# Designing an antibody Fv against FliS

Our target was the flagellar biosynthesis protein FliS from Lachnospiraceae.

Target sequence: MIYDKYKEDTIYSMTPVELLLLLYDECMKDLRKADIALQDQDNTAFEEYIGKALKIIRYLIKTLDMSVPISKDLRRLYDYLIYDLSKIRAGGNRKADEIPKLIEIIQNLRDGFEGASMQVKDEHIVQTASVVG

Starting Fv, numbered sequentially along each chain: VH: QITLKESGPTLVKPTQTLTLTCTFSGFSLSDQTAKVSWIRQPPGKALEWLASIGALFYKFNNPSLKSRLTVTKDTSKNQVVLTMTNMDPVDTATYYCARLERVSPRSLLFSIWGQGTLVTVSS VL: DIQMTQSPSSLSTSVGDRVTITCRASQDISNYLAWYQQKPGKAPKLLIYAADNLESGVASRFSGSGSGTDFTFTISSLQPEDVATYFCQQGDRRPITFGQGTKLEIK

Predicted structure:
């Protein structure tokens, strides 16, 4: 999926953290489009974008290195995102603020990983960057 | 209703470590969107953001103070703890905890503040 | 780091007058600016978010405008209870920074 949007050489030149930030950005973009489509009652566009977002989250789950302690908490969070988005897709829990709330969760994750990568001098930040594995 | 309250010592000596606790109600840090910040205000001066803590990875310290600051949480107690080492008289300030919020699309702001606690650093 | 510069640093005016306070960011912050009111001995209170949105429960005489680097806070008709220090805060990026404040007094 992400492979289709970017040239192969570009993806292979990214650091694990750069790829992770890109995946979060793409997921949020798809969710924003899904939210607009839901408001516009455009079911075809809604299904397309929420499906794309779910594919990104499933990819994030597949790439987790479960030997890293923080990955258990990430997996639980990704499982929650899958659960709630699947419920919305099926017609449940479509409050106006529900998709925006999930976008905020992803934005907070992005902020945390971006912040950790910018503080490379700090030894504990190296551990956080390895979650992408 | 959301409330926050700061507690801890009001007087510390230079070189000592300050530990402040923020106790809050009306939300939990188990909520993946919930975030709490520490902000200080020296007498008659501008507010200065110190640190923020939230869900799993959401933990930031002001770079100008980062080696001196530790922020931790106890989600079951609805508490956030600020530890600041090597206190100096210039660190005399009112210390606040506040709920940090993100408003559309990504602006950060402080919607609800504790009453603040004045910490004086003197010999 | 983004510096926030307010003008004026203090202001003394009459009840009923229009008050204007400006805030300048050292870099483009889009509309990611908040305005706060702080009365003596009290915690700040959020008045305006995203440059021009009035927080729930805040009197309609308060307003904000601007985007990019230049922002304006206005009290359309000053009331006695508006005596306070007002300051802006950028929320675009860390470290989160505040203006130095404008002390508002009544003649």
């Amino acid at each position: 999926m992400i492979y289709d949007k970017y040239k192969e050489d570009t993806i292979y030149s990214m650091t694990p953290v750069e790829l992770l930030l890109l995946l979060y950005d793409e997921c949020m973009k798809d969710l924003r489009k899904a939210d607009i489509a839901l408001q516009d009652q455009d079911n075809t566009a809604f299904e397309e974008y929420i499906g794309k977002a779910l594919k990104i989250i499933r990819y994030l789950i597949k790439t987790l290195d479960m030997s890293v302690p923080i990955s258990k908490d990430l997996r639980r969070l990704y499982d929650y995102l899958i659960y709630d988005l699947s419920k919305i897709r099926a017609g449940g829990n479509r409050k106006a603020d529900e998709i925006p709330k999930l976008i905020e969760i992803i934005q907070n994750l992005r902020d945390g990983f971006e912040g950790a990568s910018m503080q490379v001098k700090d030894e504990h930040i190296v551990q956080t960057a390895s979650v992408v594995g | 209703q959301i409330t926050l309250k700061e507690s801890g010592p009001t007087l510390v000596k230079p070189t000592q470590t300050l530990t402040l606790t923020c106790t809050f109600s009306g939300f939990s840090l188990s909520d993946q969107t919930a975030k709490v910040s520490w902000i200080r205000q020296p007498p008659g001066k501008a507010l200065e953001w110190l640190a923020s803590i939230g869900a799993l990875f959401y933990k930031f310290n002001n770079p100008s103070l980062k080696s001196r600051l530790t922020v931790t949480k106890d989600t079951s107690k609805n508490q956030v703890v600020l530890t600041m080492t090597n206190m100096d008289p210039v660190d005399t300030a009112t210390y606040y905890c506040a709920r940090l919020e993100r408003v559309s699309p990504r602006s950060l702001l402080f919607s609800i503040w504790g009453q603040g606690t004045l910490v004086t650093v003197s010999s | 780091d983004i510096q926030m510069t307010q003008s004026p640093s203090s202001l003394s005016t009459s009840v009923g007058d229009r008050v204007t306070i400006t805030c300048r960011a050292s870099q483009d912050i889009s509309n990611y600016l908040a305005w706060y009111q702080q009365k003596p001995g009290k915690a700040p209170k959020l008045l305006i978010y995203a440059a021009d949105n009035l927080e729930s429960g805040v009197a309609s005489r308060f307003s904000g405008s601007g985007s990019g680097t230049d922002f304006t806070f206005t009290i359309s008709s000053l009331q006695p209870e508006d005596v306070a220090t007002y300051f802006c805060q950028q929320g675009d990026r860390r470290p989160i920074t505040f203006g130095q404040g404008t002390k508002l007094e009544i003649k």

The structures and binding changes we will look at were all computed predictions, not laboratory measurements.

## 1. Heavy-chain Y58R and F60W

Let's begin in CDR-H2, with heavy-chain Y58R and F60W. Y58 lay against target N108 and D111, and F60 also touched D111. Predicted affinity was far lower than for the starting design, which remained the current lead. No reliable complex emerged, and we could not tell from this pair which substitution was responsible.

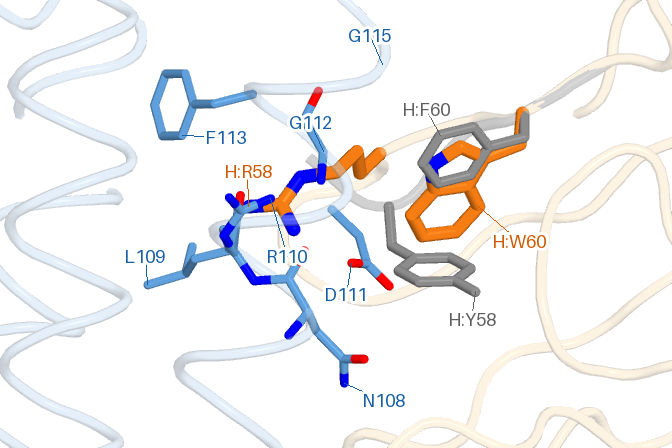
Heavy-chain Y58R and F60W overlaid on the earlier pose, with old side chains gray, new ones orange and target residues, including N108 and D111, blue. The close-ups each come from a single predicted structure, whose polar contacts are dashed; the discussion ignores those that don't recur across predictions.

## 2. Heavy-chain T33W

In CDR-H1, heavy-chain T33W replaced a threonine that sat against target K101 and E104. This design was expected to be a much weaker binder than the current lead. Its placement was uncertain, but tryptophan was probably too bulky so close to the target helix.

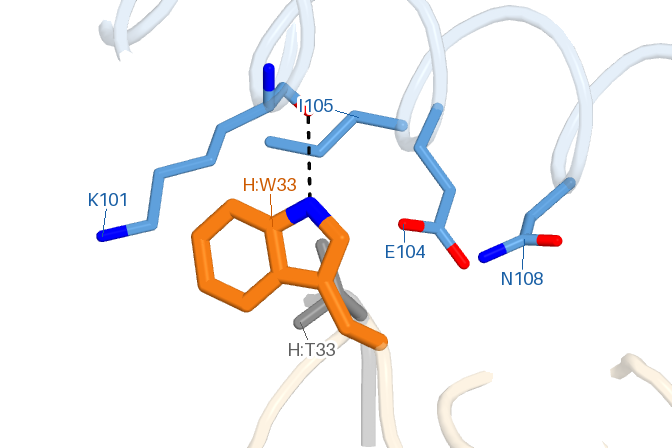
Heavy-chain T33W beside target K101, E104, I105 and N108.

## 3. Heavy-chain Q32P and F57L

Next came heavy-chain Q32P and F57L. Q32 touched target L77 and I105 and made a backbone hydrogen bond to N108, while F57 met target I70, L74, G112, F113 and T128. Predicted affinity was higher, and this design became the current lead.

Notice that contacts were lost. P32 kept L77 and I105 without the hydrogen bond, and L57 kept only I70, G112 and F113, although heavy-chain T33 gained target I105. Proline may have stiffened its loop, or leucine may have fitted the hydrophobic patch more comfortably; the two effects were not separated.

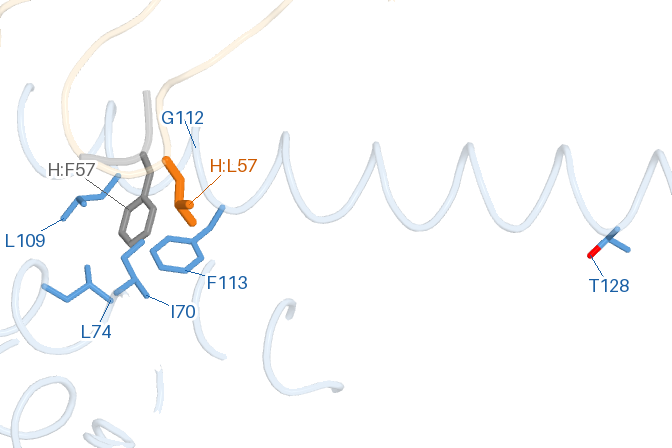
Heavy-chain F57L among target I70, L74, G112, F113 and T128.

## 4. Heavy-chain L56F

Heavy-chain L56F enlarged a leucine that rested on target I70, D73 and L74. Predicted affinity came out lower than the current lead's, so leucine stayed. Yet phenylalanine kept those neighbors and added target L77 and L109, and heavy-chain P32 gained a backbone hydrogen bond to target N108. The contacts did not explain the loss, though the ring may have been an awkward fit.

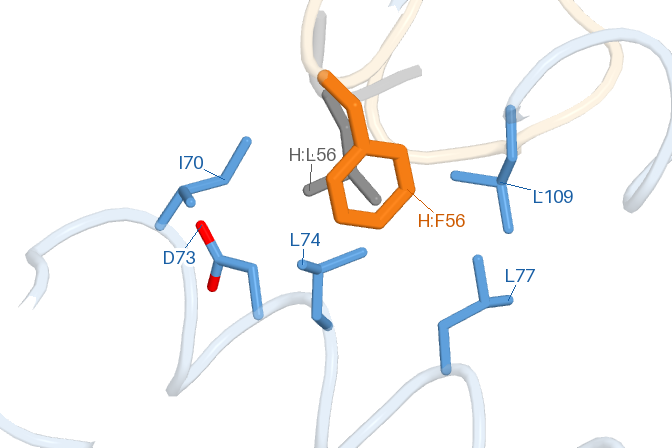
Heavy-chain L56F with target I70, D73, L74, L77 and L109.

## 5. Heavy-chain L56N and L57F

What about heavy-chain L56N together with L57F? Both leucines touched target I70, with L56 also on D73 and L74, and L57 on G112 and F113. The result was expected to be a far weaker binder than the current lead, and it had no dependable binding geometry. Since the starting interface had accommodated F57, a polar asparagine on a largely hydrophobic surface was the likelier cause.

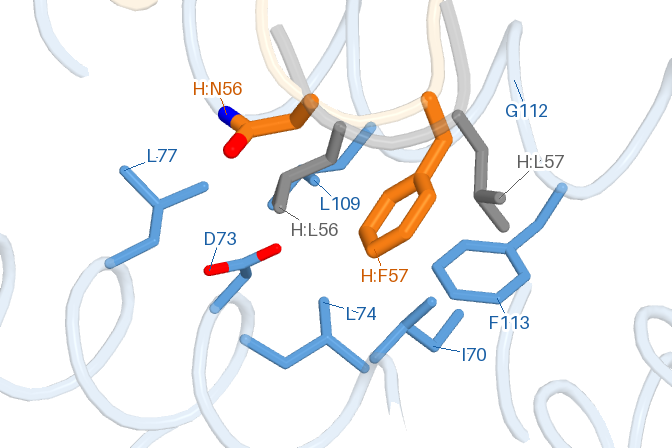
Heavy-chain L56N and L57F near target I70, D73, L74, G112 and F113.

## 6. Heavy-chain T33D and E101V

This design paired heavy-chain T33D with E101V in CDR-H3. T33 lay against target E104 and I105, whereas heavy-chain E101 had no consistent contact with FliS. Predicted affinity fell far below that of the current lead, and the Fv could not be placed with confidence. Aspartate may have been repelled by target E104, though valine could also have disturbed CDR-H3.

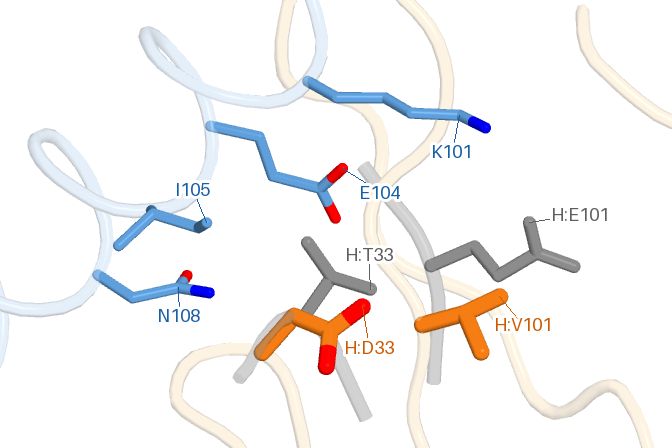
Heavy-chain T33D and E101V with target K101, E104, I105 and N108.

## 7. Heavy-chain T33D and L57H

Here heavy-chain T33D came with L57H, changing the threonine on target E104 and I105 and the leucine on target I70, G112 and F113. Against the current lead, predicted affinity was much lower. With no trustworthy structure, we could only suspect two mismatches: an acid beside an acid, and a polar ring on a nonpolar patch.

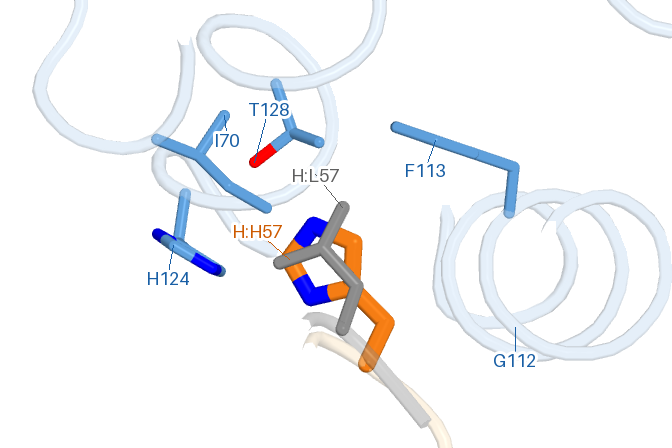
Heavy-chain L57H near target I70, G112 and F113.

## 8. Heavy-chain F60N

Heavy-chain F60N, on its own, removed a ring that in the current lead covered target D111 and G115. The design was expected to be a much weaker binder, and its position on FliS was unresolved. Glycine leaves a helix backbone exposed, and a broad phenyl ring plausibly covered that surface better than a small amide could.

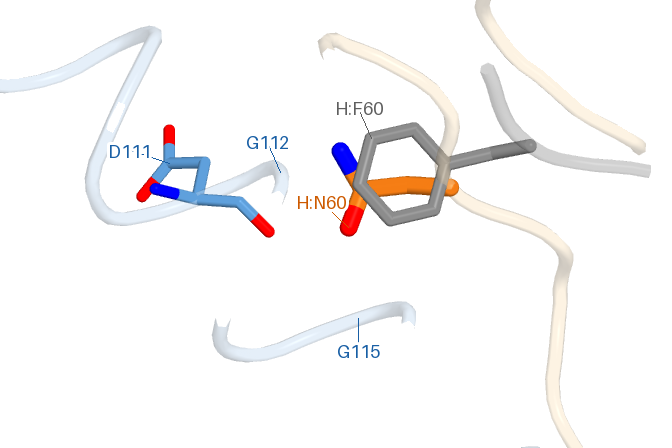
Heavy-chain F60N beside target D111, G112 and G115.

## 9. Heavy-chain L57N and Y58H

Now consider heavy-chain L57N and Y58H. The leucine contacted target I70, G112 and F113, and the tyrosine lay along N108 and D111. Far lower predicted affinity left the current lead in place. No new contacts could be trusted, but either substitution might have cost packing surface, one by replacing a hydrocarbon with an amide and the other by shrinking a ring.

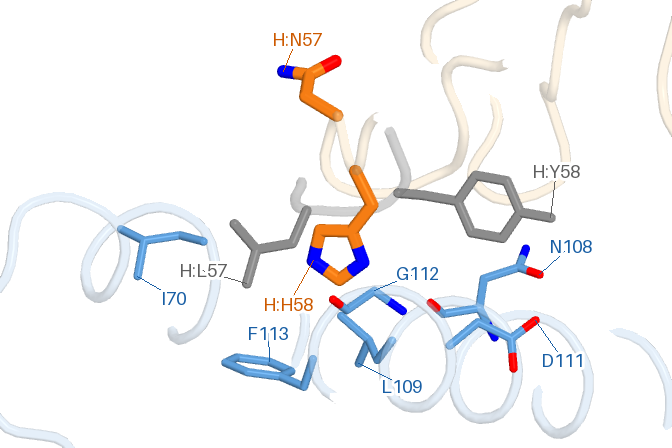
Heavy-chain L57N and Y58H overlaid on the earlier pose, near target I70, N108, D111 and F113.

## 10. Heavy-chain S107F and light-chain R94H

This design combined heavy-chain S107F in CDR-H3 with light-chain R94H in CDR-L3. The serine had no persistent target contact, while the arginine formed a salt bridge with target D111. The pair was expected to give a stronger binder, and both substitutions entered the current lead.

Neither new residue touched FliS consistently, so the contacts offered no explanation. Perhaps the salt bridge was dispensable because heavy-chain R102 also paired with D111, and either substitution might have helped to settle the loops.

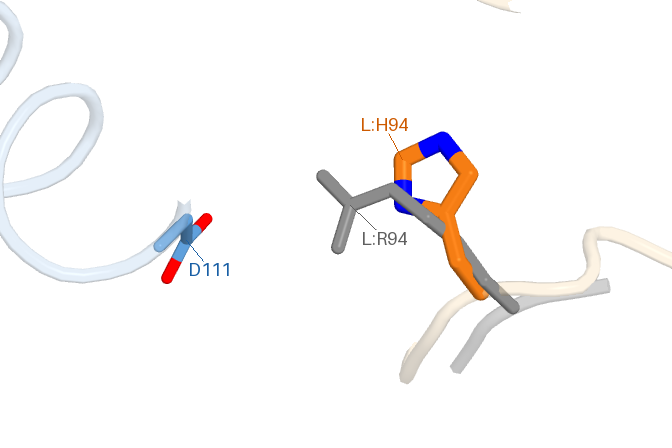
Light-chain R94H with target D111.

## 11. Heavy-chain Y58R

Heavy-chain Y58R was then made alone, replacing the tyrosine on target N108 and D111. Predicted affinity was far lower than for the current lead, and no convincing complex formed. You might have expected arginine to suit a nearby aspartate, but the flat packing of the tyrosine ring apparently mattered more than a complementary charge.

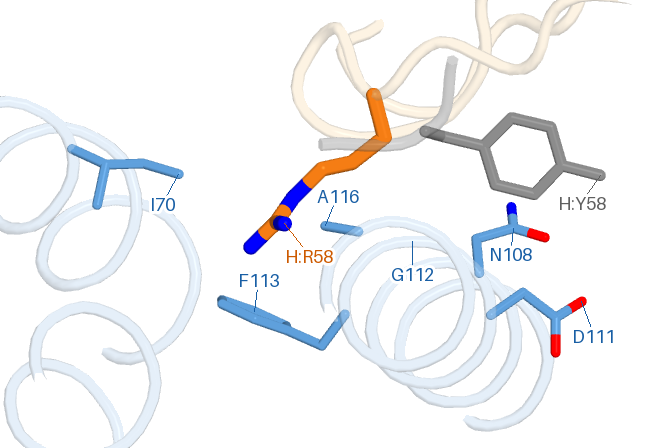
Heavy-chain Y58R overlaid on the earlier pose, beside target N108, D111 and G112.

## 12. Heavy-chain K35R and Y58V

Heavy-chain K35R and Y58V came together. K35 made a salt bridge with target E104 and touched N108, while Y58 met N108 and D111. This was expected to be a far weaker binder than the current lead, with no well-defined placement. Losing the tyrosine ring again seemed a likely cause, so we could not judge whether arginine could stand in for lysine.

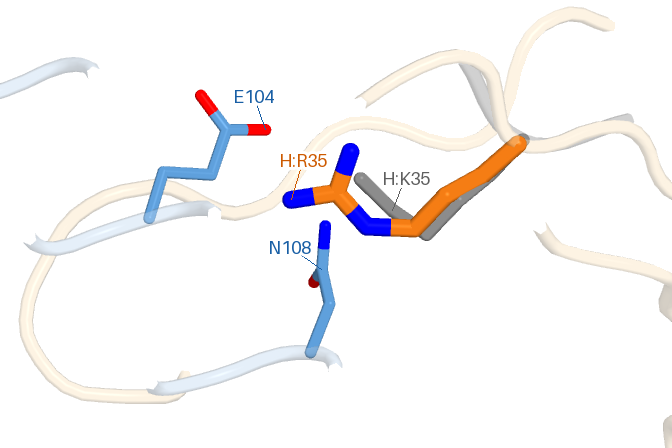
Heavy-chain K35R overlaid on the earlier pose, with target E104 and N108.

## 13. Heavy-chain L57I

Heavy-chain L57I exchanged the leucine on target I70, G112 and F113 for its isomer. Higher predicted affinity made this design the current lead. Isoleucine kept the same partners, and neighboring heavy-chain L56 now reached target L77. Branching closer to the backbone may have seated this stretch of CDR-H2 more snugly.

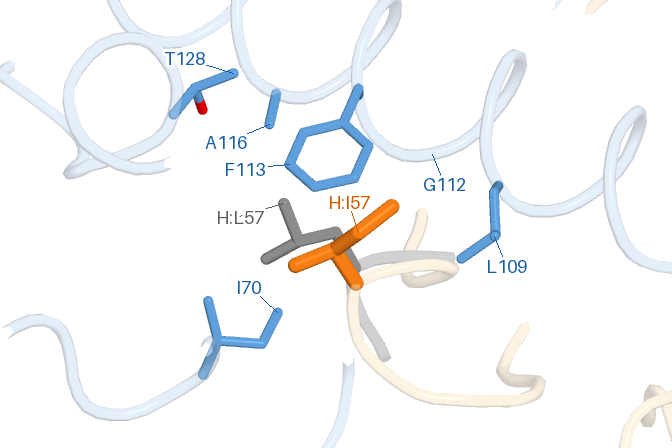
Heavy-chain L57I among target I70, L109, G112 and F113.

## 14. Heavy-chain T33D and I57F

Heavy-chain T33D was next paired with I57F. T33 now touched target K101, E104 and I105, and I57 sat on I70, G112 and F113. Predicted affinity was much lower than the current lead's, and the binding arrangement was uncertain. Every design with D33 had fared badly, consistent with repulsion from E104, but that substitution was never isolated, and losing isoleucine may have contributed.

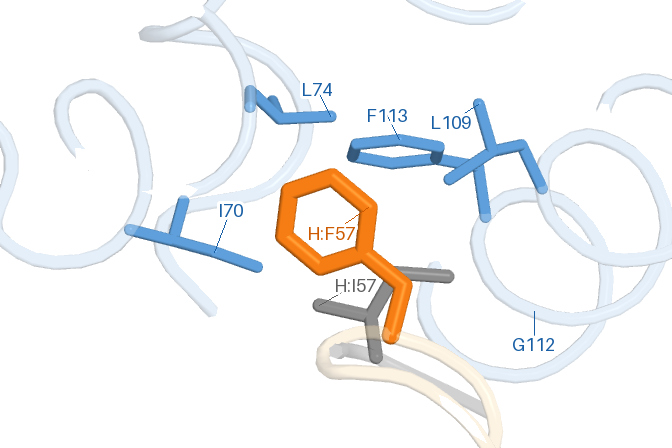
Heavy-chain I57F overlaid on the earlier pose, near target I70, L74, G112 and F113.

## 15. Heavy-chain I57F and F60H

Heavy-chain I57F and F60H changed the isoleucine on target I70, G112 and F113 and the phenylalanine on target D111. The design was expected to be a much weaker binder, so the current lead stood. Its contacts could not be read reliably. Histidine, like asparagine, may have been too polar at heavy-chain position 60, although the ring at 57 could have shared the blame.

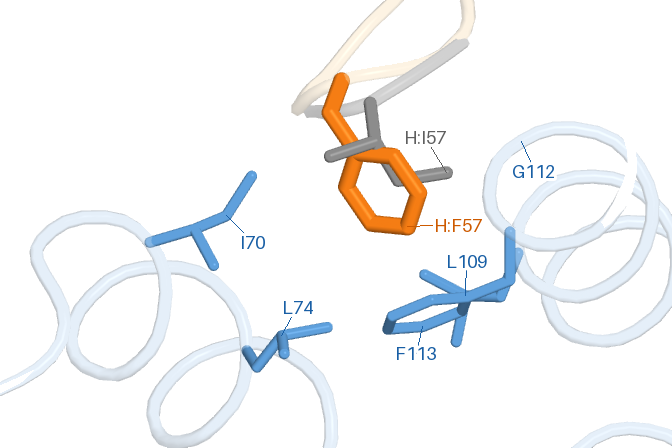
Heavy-chain I57F with target I70, L74, L109, G112 and F113.

## What FliS asked of a binder

The best was design 13, which carried heavy-chain Q32P, F57I and S107F with light-chain R94H. Its interface was confidently modelled, and its predicted affinity was far higher than the starting design's.

Final Fv: VH: QITLKESGPTLVKPTQTLTLTCTFSGFSLSDPTAKVSWIRQPPGKALEWLASIGALIYKFNNPSLKSRLTVTKDTSKNQVVLTMTNMDPVDTATYYCARLERVSPRFLLFSIWGQGTLVTVSS VL: DIQMTQSPSSLSTSVGDRVTITCRASQDISNYLAWYQQKPGKAPKLLIYAADNLESGVASRFSGSGSGTDFTFTISSLQPEDVATYFCQQGDRHPITFGQGTKLEIK

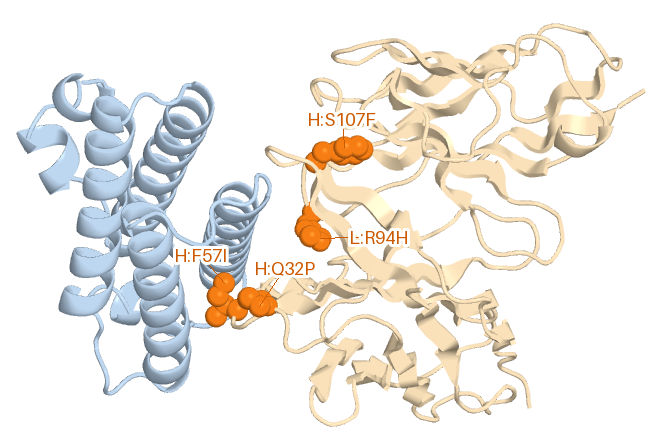
The whole final complex, with FliS pale blue, the Fv pale orange and side chains that differ from the start as orange spheres.

So what should you take away? On the hydrophobic part of this helical site, the predictions favored compact nonpolar side chains: heavy-chain P32 on target L77 and I105, heavy-chain L56 on D73, L74 and L77, and heavy-chain I57 on I70, G112 and F113. Alongside, they favored the aromatic rings of heavy-chain Y58 and F60 around target N108 and D111, and a small, neutral heavy-chain T33 against target K101, E104 and I105. Positive charges met the target's acids, with heavy-chain K35 bridging to E104, and R102, which was never varied, bridging to D111 and hydrogen bonding to N108.

In the heavy chain, the predictions argued against extra bulk at 33 or 56 and against giving up the rings at 58 or 60. From paired substitutions only, they also disfavored an acid at 33 and polar residues at 56 or 57. Side-chain fit appeared to matter more for predicted affinity than simply touching more of FliS.